# Side-chain chemistry of a nanobody against a bacterial NADP oxidoreductase

The site on this bacterial NADP oxidoreductase poses a mixed chemical problem. Its loops and short helical stretches display aromatic rings right beside charged groups, so a binder has to cover greasy surface without stranding a charge away from water or a partner.

Target sequence: MVIDTNNYYPGRDGEFADLEAGVATSSELLQRHLPRSRVVKAFNNIYFRHLATLSRPAGAADRTTLPIAGDDSAAKTAAAQLISALGYDTIDIGALADSWRTQPDTPVYGNPYAAAQPFWDHEGAPADAAEIRKAVEAAER

Starting nanobody (VHH): QLQLVESGGGLVQAGGSMRLSCAASRNFDINVMGWHRQAPGKQRELVAKIFETLTNYADSVKGRFTISRDNTKNTVYLQMNSLKVEDTAVYYCAAEVLWVLVDYWGQGTQVTVSS

The two are predicted to dock like this:
């Protein structure tokens, strides 16, 4: 299992035609490069200072939810177990083709985990599964 | 240790322009870079920050100041145009290193705007 935590930023990374056209996601390109690995997209949409402060024990009422995407169900199960051990719940948002829903400039990117905007200037705030599912579903391409 | 080296400060007439630079040590994954300022007797305040392609400016400098970043050099720039006397302050470079919970600060550079 390989966890892809990265984001594509065309201004930083240069433009990649397939990514700009929406024909592929950045995690799909990584999976093509790593054909023997099971890629899971995770952690790309939470600011690291919020990830450092929002961990809660299993069953806590204010446990934060992180989205995961991947093409292999066993790999997603393993990723969810790891994320739970770190103090977070998960939602499975689908395949690597669906991982665009968590990329920069989508509703779930950074904003749900912050007490105020912009998220990199404010403290973290818990976000439950319902909030995160709604934000993922609100993404537009 | 991360070192931040500021340059470009000095004396300038009102209405003039000035560019500040801040170079960070290599071998650090710097997430956010930015500028703060502190006028005599005042609290330090945000001027501008840059996170990837996203910027945030204080209202008092919007349209006059531009932050930019060269990631290949770990360097942030502040272009200050249409300078006013109230822009007089010590300007501090700040950096956030990935996975480090405290911010790093430069020593500051004086900007003085005379009428």
């Amino acid at each position: 299992m390989v966890i892809d935590t990265n984001n594509y930023y065309p201004g930083r990374d240069g433009e990649f035609a397939d990514l700009e056209a929406g024909v592929a996601t950045s995690s799909e390109l990584l999976q093509r490069h790593l054909p023997r690995s099971r890629v899971v997209k995770a952690f790309n949409n939470i600011y690291f200072r919020h990830l450092a402060t929002l961990s809660r024990p299993a069953g806590a009422a204010d446990r934060t939810t992180l989205p995961i995407a991947g093409d292999d169900s066993a790999a997603k199960t393993a990723a969810a177990q790891l994320i739970s051990a770190l103090g977070y719940d998960t939602i499975d948002i689908g395949a690597l083709a669906d991982s665009w829903r968590t990329q920069p400039d989508t509703p779930v990117y950074g904003n749900p985990y912050a007490a105020a905007q912009p998220f990199w200037d404010h403290e973290g705030a818990p976000a439950d599964a319902a909030e995160i599912r709604k934000a993922v579903e609100a993404a537009e391409r | 240790q991360l070192q931040l080296v500021e340059s470009g400060g000095g004396l300038v007439q009102a209405g003039g322009s000035m560019r500040l630079s801040c170079a960070a040590s290599r071998n650090f994954d710097i997430n956010v870079m930015g500028w703060h300022r502190q006028a005599p007797g005042k609290q330090r305040e945000l001027v501008a920050k840059i996170f990837e392609t996203l910027t945030n400016y204080a209202d008092s400098v919007k349209g006059r100041f531009t932050i930019s970043r060269d990631n290949t050099k770990n360097t942030v720039y502040l272009q200050m145009n249409s300078l006013k006397v109230e822009d007089t302050a010590v300007y501090y470079c700040a950096a956030e290193v990935l996975w480090v919970l405290v911010d790093y600060w430069g020593q500051g550079t004086q900007v003085t705007v005379s009428s």

Every structure and binding outcome here comes from prediction, and none has been measured. Residues are numbered sequentially along each chain, not by an antibody scheme. Changes are always to the binder, and each variant is compared with the parent sequence, meaning the best design so far.

1. F51I changes a CDR2 phenylalanine that rests against target F119 and W120. The change seems to diminish predicted affinity, and the parent sequence stays. The variant has no reliable modelled pose, but a likely explanation is that branched isoleucine cannot replace the broad face that a ring offers to two aromatic neighbours.

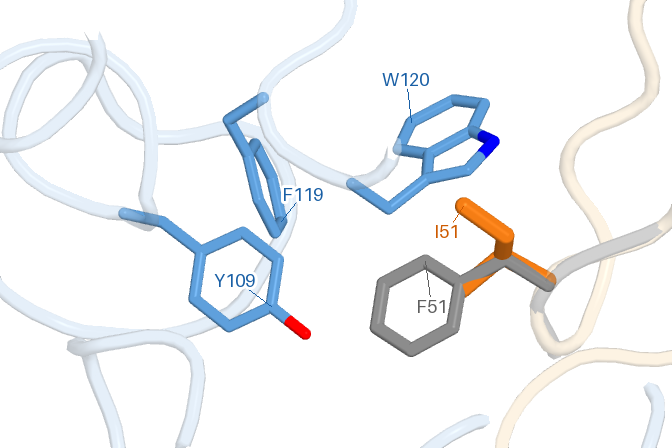
F51I is overlaid on the parent pose near target Y109, F119 and W120, with the old side chain gray, the new one orange and target residues blue. The close-ups each come from a single predicted structure, whose polar contacts are dashed; the text follows the consensus of the predictions, so the two can differ.

2. F51P, E52R and L98M alter that same ring, a CDR2 glutamate that touches target Y9 and pairs with R12, and a CDR3 leucine lying on target F48. With these in place, the binder is predicted to bind worse, and they are dropped. No dependable pose emerges. Proline removes the ring and arginine puts like charges together, so either could be responsible, and methionine is not cleared.

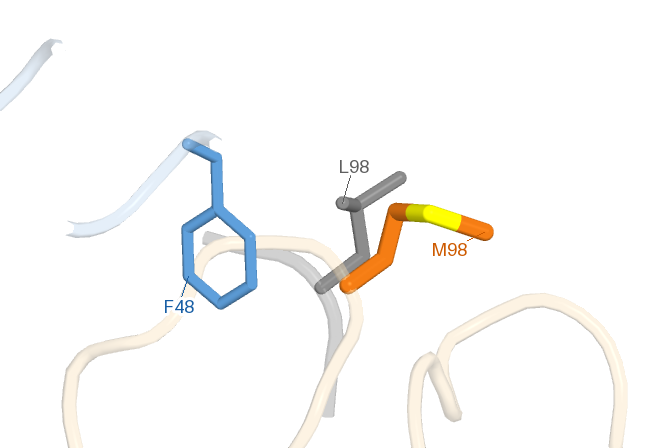
L98M is overlaid on the parent pose beside target F48.

3. N31V replaces a CDR1 residue touching target F48, while V100F and L101S replace CDR3 residues whose backbones hydrogen-bond to target R49. Predicted affinity is similar to that of the parent sequence, which is retained. Binder V31 meets target Y47 and F48, binder F51 gains target Y47, and binder L54 gains target F119. Meanwhile, the new F100 and S101 make no lasting contact, and binder E96 loses target Y47 and F48. The gains and losses may cancel.

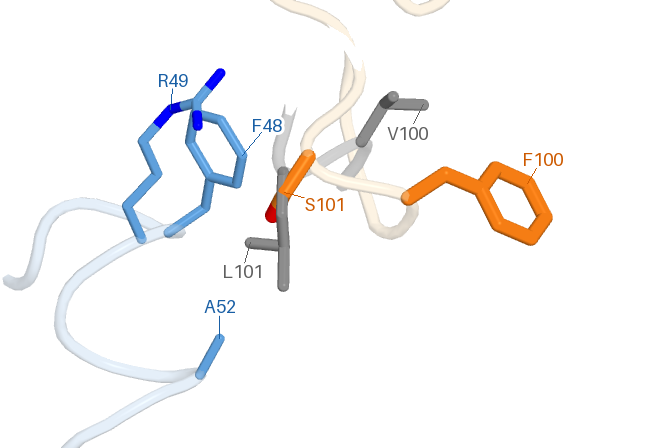
V100F and L101S are shown with target F48, R49 and A52.

4. E52I, L54I and V97F change the partner of target R12, a CDR2 leucine against target W120, and a CDR3 valine that grazes target F48. Together they seem to lower computed affinity and are not kept. The binder cannot be placed with confidence. Removing a salt bridge is one plausible cost, though the three effects cannot be separated.

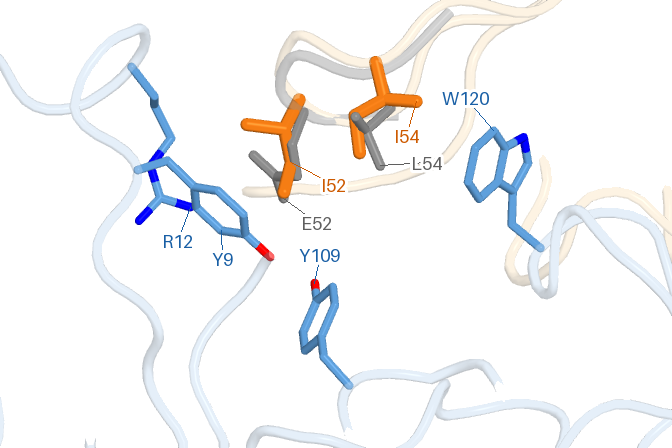
E52I and L54I are overlaid on the parent pose near target Y9, R12, Y109 and W120.

5. F51I now comes with N56D and L101I. Binder N56, in CDR2, touches target P118 and W120 and hydrogen-bonds to D121, while the backbone of binder L101 bonds to target R49. With all three in place, binding is expected to be weaker, so the parent sequence stands. The pose is uncertain. F51I is already unfavorable alone, and the new aspartate may also repel target D121.

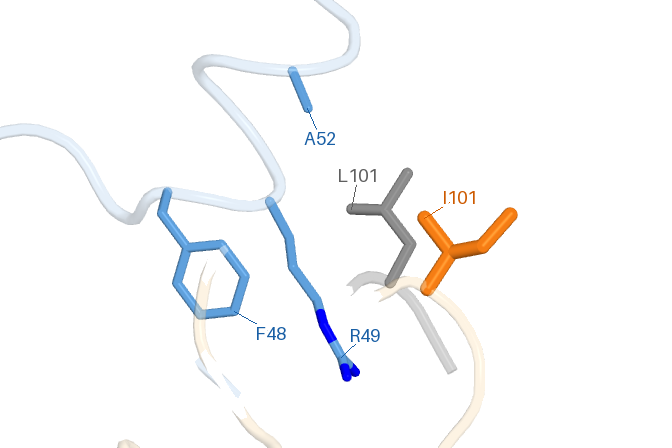
L101I is overlaid on the parent pose near target F48, R49 and A52.

6. V32R, L54V and L101W replace a CDR1 valine at the edge of target W120, the leucine against that ring, and the leucine bonded through its backbone to target R49. Modelled affinity is lower, and the variant is set aside. Without a trustworthy pose, one can only suggest that arginine and tryptophan crowd the interface, or that valine covers too little of the ring.

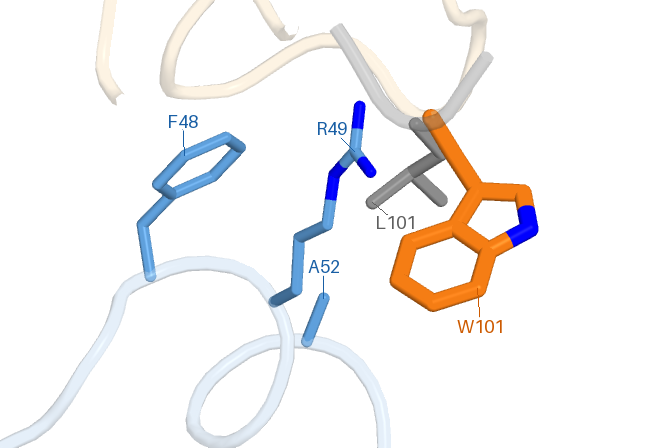
L101W is overlaid on the parent pose beside target F48, R49 and A52.

7. W99H changes the CDR3 tryptophan that lies across target F48 and L51. It seems to weaken predicted binding, so tryptophan stays. The new contacts are unresolved, but the smaller, more polar histidine is probably a poor cover for this hydrophobic patch.

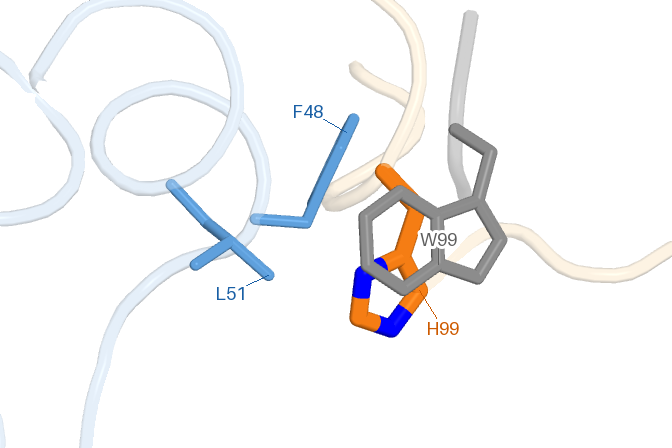
W99H is overlaid on the parent pose against target F48 and L51.

8. T55Y enlarges a CDR2 threonine that only brushes target W120. With tyrosine in place, the binder is predicted to bind about the same, and the parent sequence is unchanged. Tyrosine makes the same glancing contact, which suggests that its extra surface goes unused.

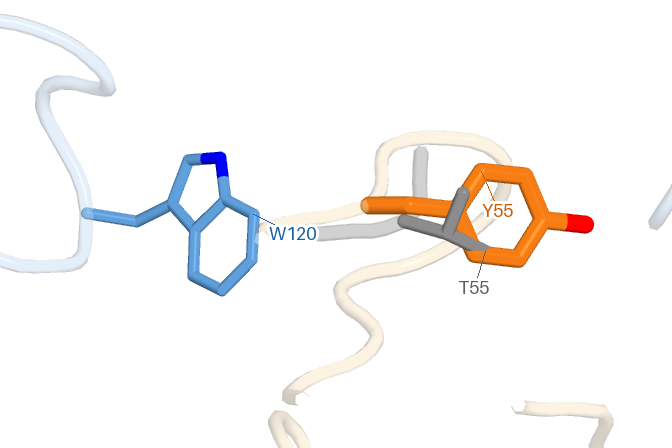
T55Y is shown beside target W120.

9. N31S, L54M and D103E change one residue in each CDR. The old side chains respectively touch target F48, lie against W120 and form a salt bridge with R49. Predicted affinity is higher, and this variant becomes the parent sequence. Binder M54 still lies against target W120 and binder F51 gains target Y47, while the new S31 and E103 make only marginal contacts. Binder E96 stops packing against target Y47 and F48, and binder V100 loses its backbone bond to target R49. Flexible methionine may fit the ring better, but this variant alone cannot assign credit.

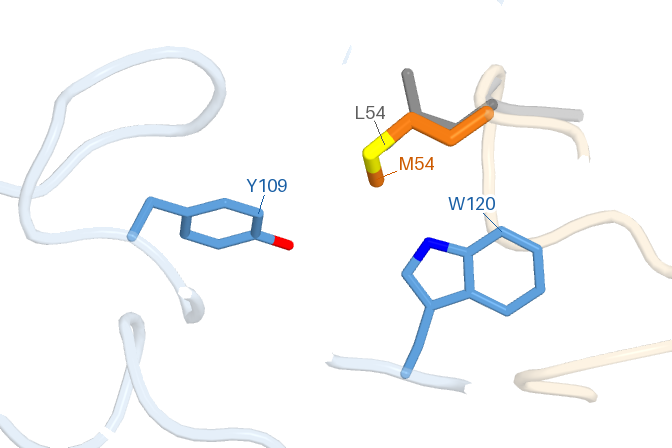
L54M is shown with target Y109 and W120.

10. E103D restores aspartate where the CDR3 glutamate scarcely reaches target R49. It seems to leave predicted affinity intact, and glutamate is carried forward. The salt bridge returns, and the backbone bond to target R49 shifts from binder L101 to V100. The bridge apparently adds little, perhaps because binder E96 already pairs with that arginine.

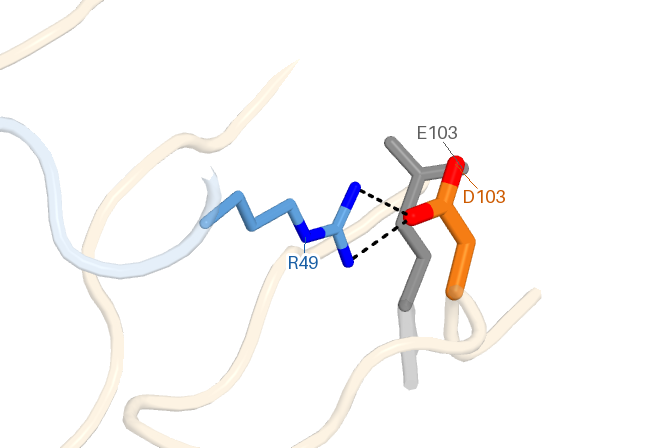
E103D is shown beside target R49.

11. V32E puts an acid in place of the CDR1 valine, which now nestles against target Y47 and W120. With this change, the binder is predicted to bind far worse, and valine stays. No convincing pose is found. A carboxylate between those rings would probably give up its water without gaining a good charge partner.

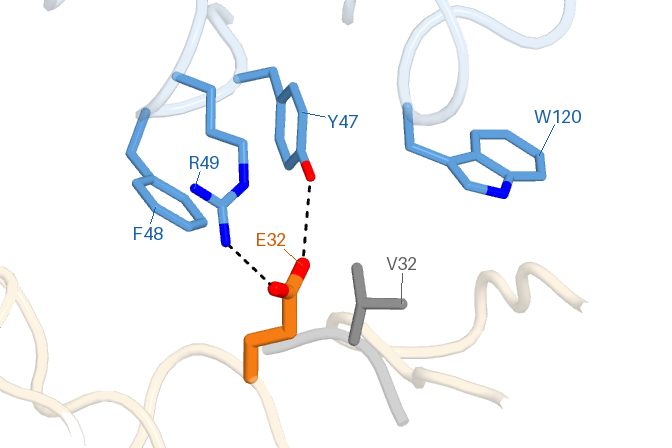
V32E is shown with target Y47, F48, R49 and W120.

12. M54L returns the methionine on target W120 to leucine. Computed affinity is lower than that of the parent sequence, so methionine is kept. Leucine still contacts the ring, but binder V32 no longer does. This single change supports a role for methionine in the gain of variant 9, possibly because an unbranched chain lets both binder residues settle around the tryptophan.

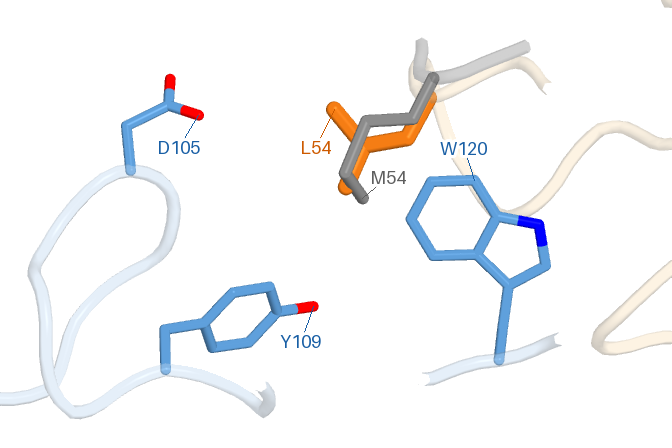
M54L is shown with target D105, Y109 and W120.

13. K49F replaces a CDR2 lysine that lies along target W120 and forms a salt bridge with D121. It comes with T55V, at the fringe of target W120, and W99L, over target F48 and L51. The set seems to diminish predicted affinity sharply and is discarded. There is no reliable pose to inspect, but losing both a charge pair and a broad ring could weaken two separate parts of the interface.

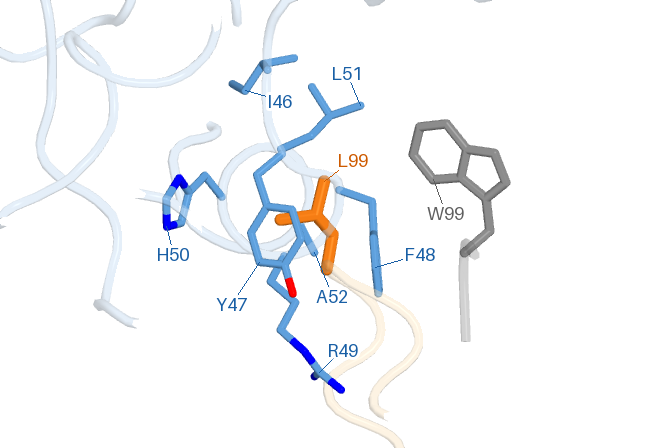
W99L is overlaid on the parent pose beside target residues I46 through A52.

14. K49F is now combined with T55W and L98M, altering the partner of target D121, the threonine near target W120 and the leucine on target F48. With these in place, binding is expected to be much weaker, and none is kept. The pose is again uncertain. Suspicion falls on the lost lysine, a feature shared with variant 13, although K49F is never tested alone.

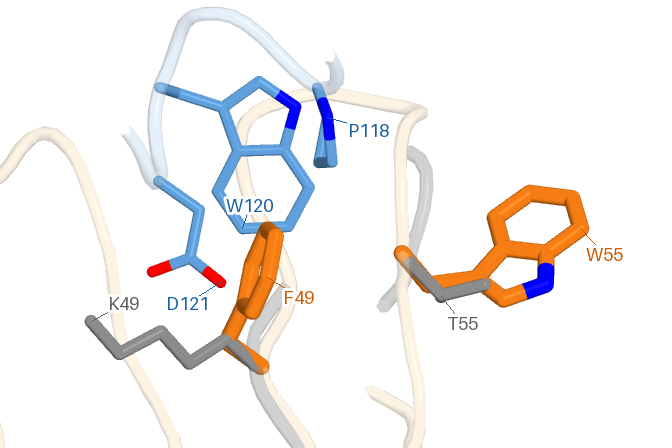
K49F and T55W are overlaid on the parent pose near target P118, W120 and D121.

15. V102I adds one carbon to a CDR3 valine that just reaches target R49. Modelled affinity is similar, and valine remains. Isoleucine is equally peripheral, so the added carbon probably has nothing to cover.

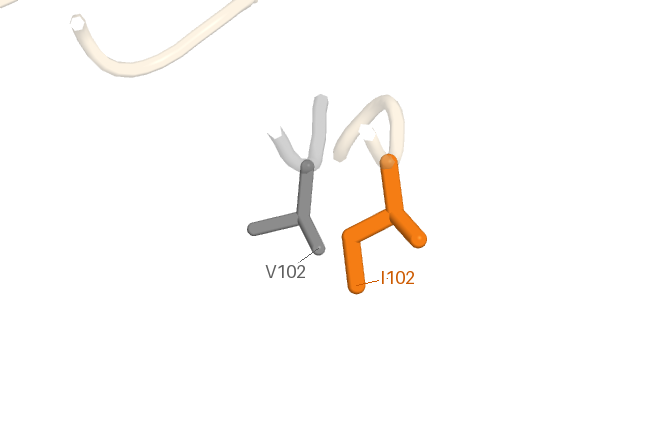
V102I is shown with no target residue close enough to draw.

16. V97K places a charge at the CDR3 valine that grazes target F48. It seems to reduce predicted affinity and is not adopted. Lysine grazes the same ring, so the contacts do not explain the loss.

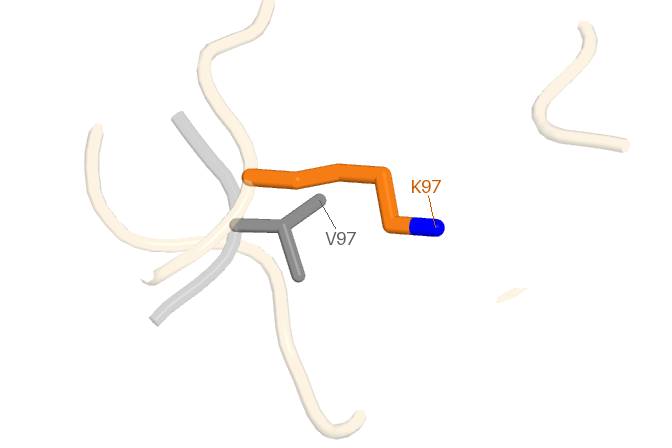
V97K is shown with no target residue near enough to draw.

17. L98R exchanges the CDR3 leucine on target F48 for a long, positively charged side chain. With arginine in place, the binder is predicted to bind far better, and the change is carried forward. Binder R98 hydrogen-bonds to the backbone of target T5. Binder E96 regains target F48, while binder F51 loses target Y47. The likely advantage is that arginine reaches another target loop and donates a hydrogen bond, which neither leucine nor methionine can do with its side chain, while its neighbours keep target F48 covered.

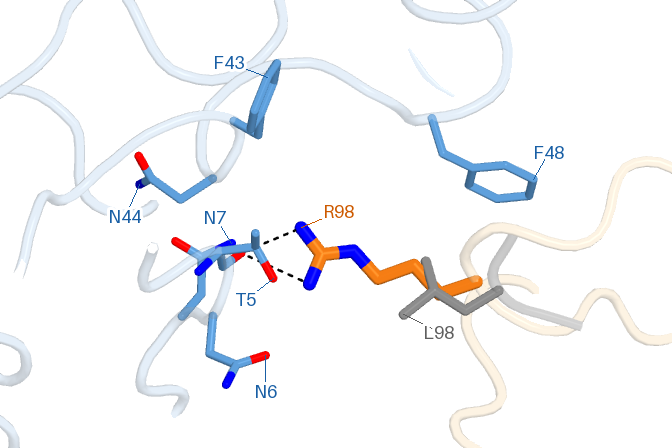
L98R is shown with target T5, N6, N7, F43, N44 and F48.

The best design overall is variant 17, which carries N31S, L54M, L98R and D103E. Its predicted binding is far better than that of the starting nanobody, and its interface is modelled with moderate confidence.

Final sequence: QLQLVESGGGLVQAGGSMRLSCAASRNFDISVMGWHRQAPGKQRELVAKIFETMTNYADSVKGRFTISRDNTKNTVYLQMNSLKVEDTAVYYCAAEVRWVLVEYWGQGTQVTVSS

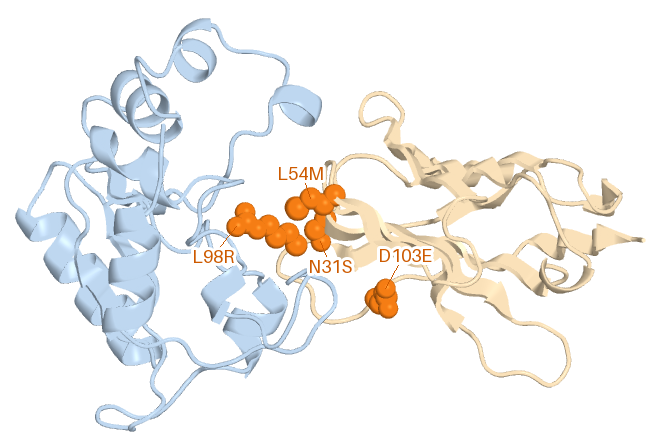
The final complex is shown with the target pale blue, the binder pale orange and the side chains that differ from the start as orange spheres.

Around target F119 and W120, the predictions favor a close nonpolar fit, with a small hydrophobic valine at binder position 32, an aromatic ring at 51, and methionine over leucine at 54. Complementary polar groups border this patch: binder K49 and N56 face target D121, and binder E52 faces target R12. The case for keeping those three is less direct, since each is altered only alongside other changes.

In CDR3, the predictions favor tryptophan at 99 to cover target F48 and L51, and arginine at 98 to reach the backbone of target T5. Binder E96 and the backbone of binder L101 engage target R49 in the final model, while the single changes tried at binder positions 55, 102 and 103 make little difference. The predictions argue against an acid at 32, lysine at 97, shrinking the side chains at 51 or 99 and, more tentatively, removing the charged partners of target R12 and D121.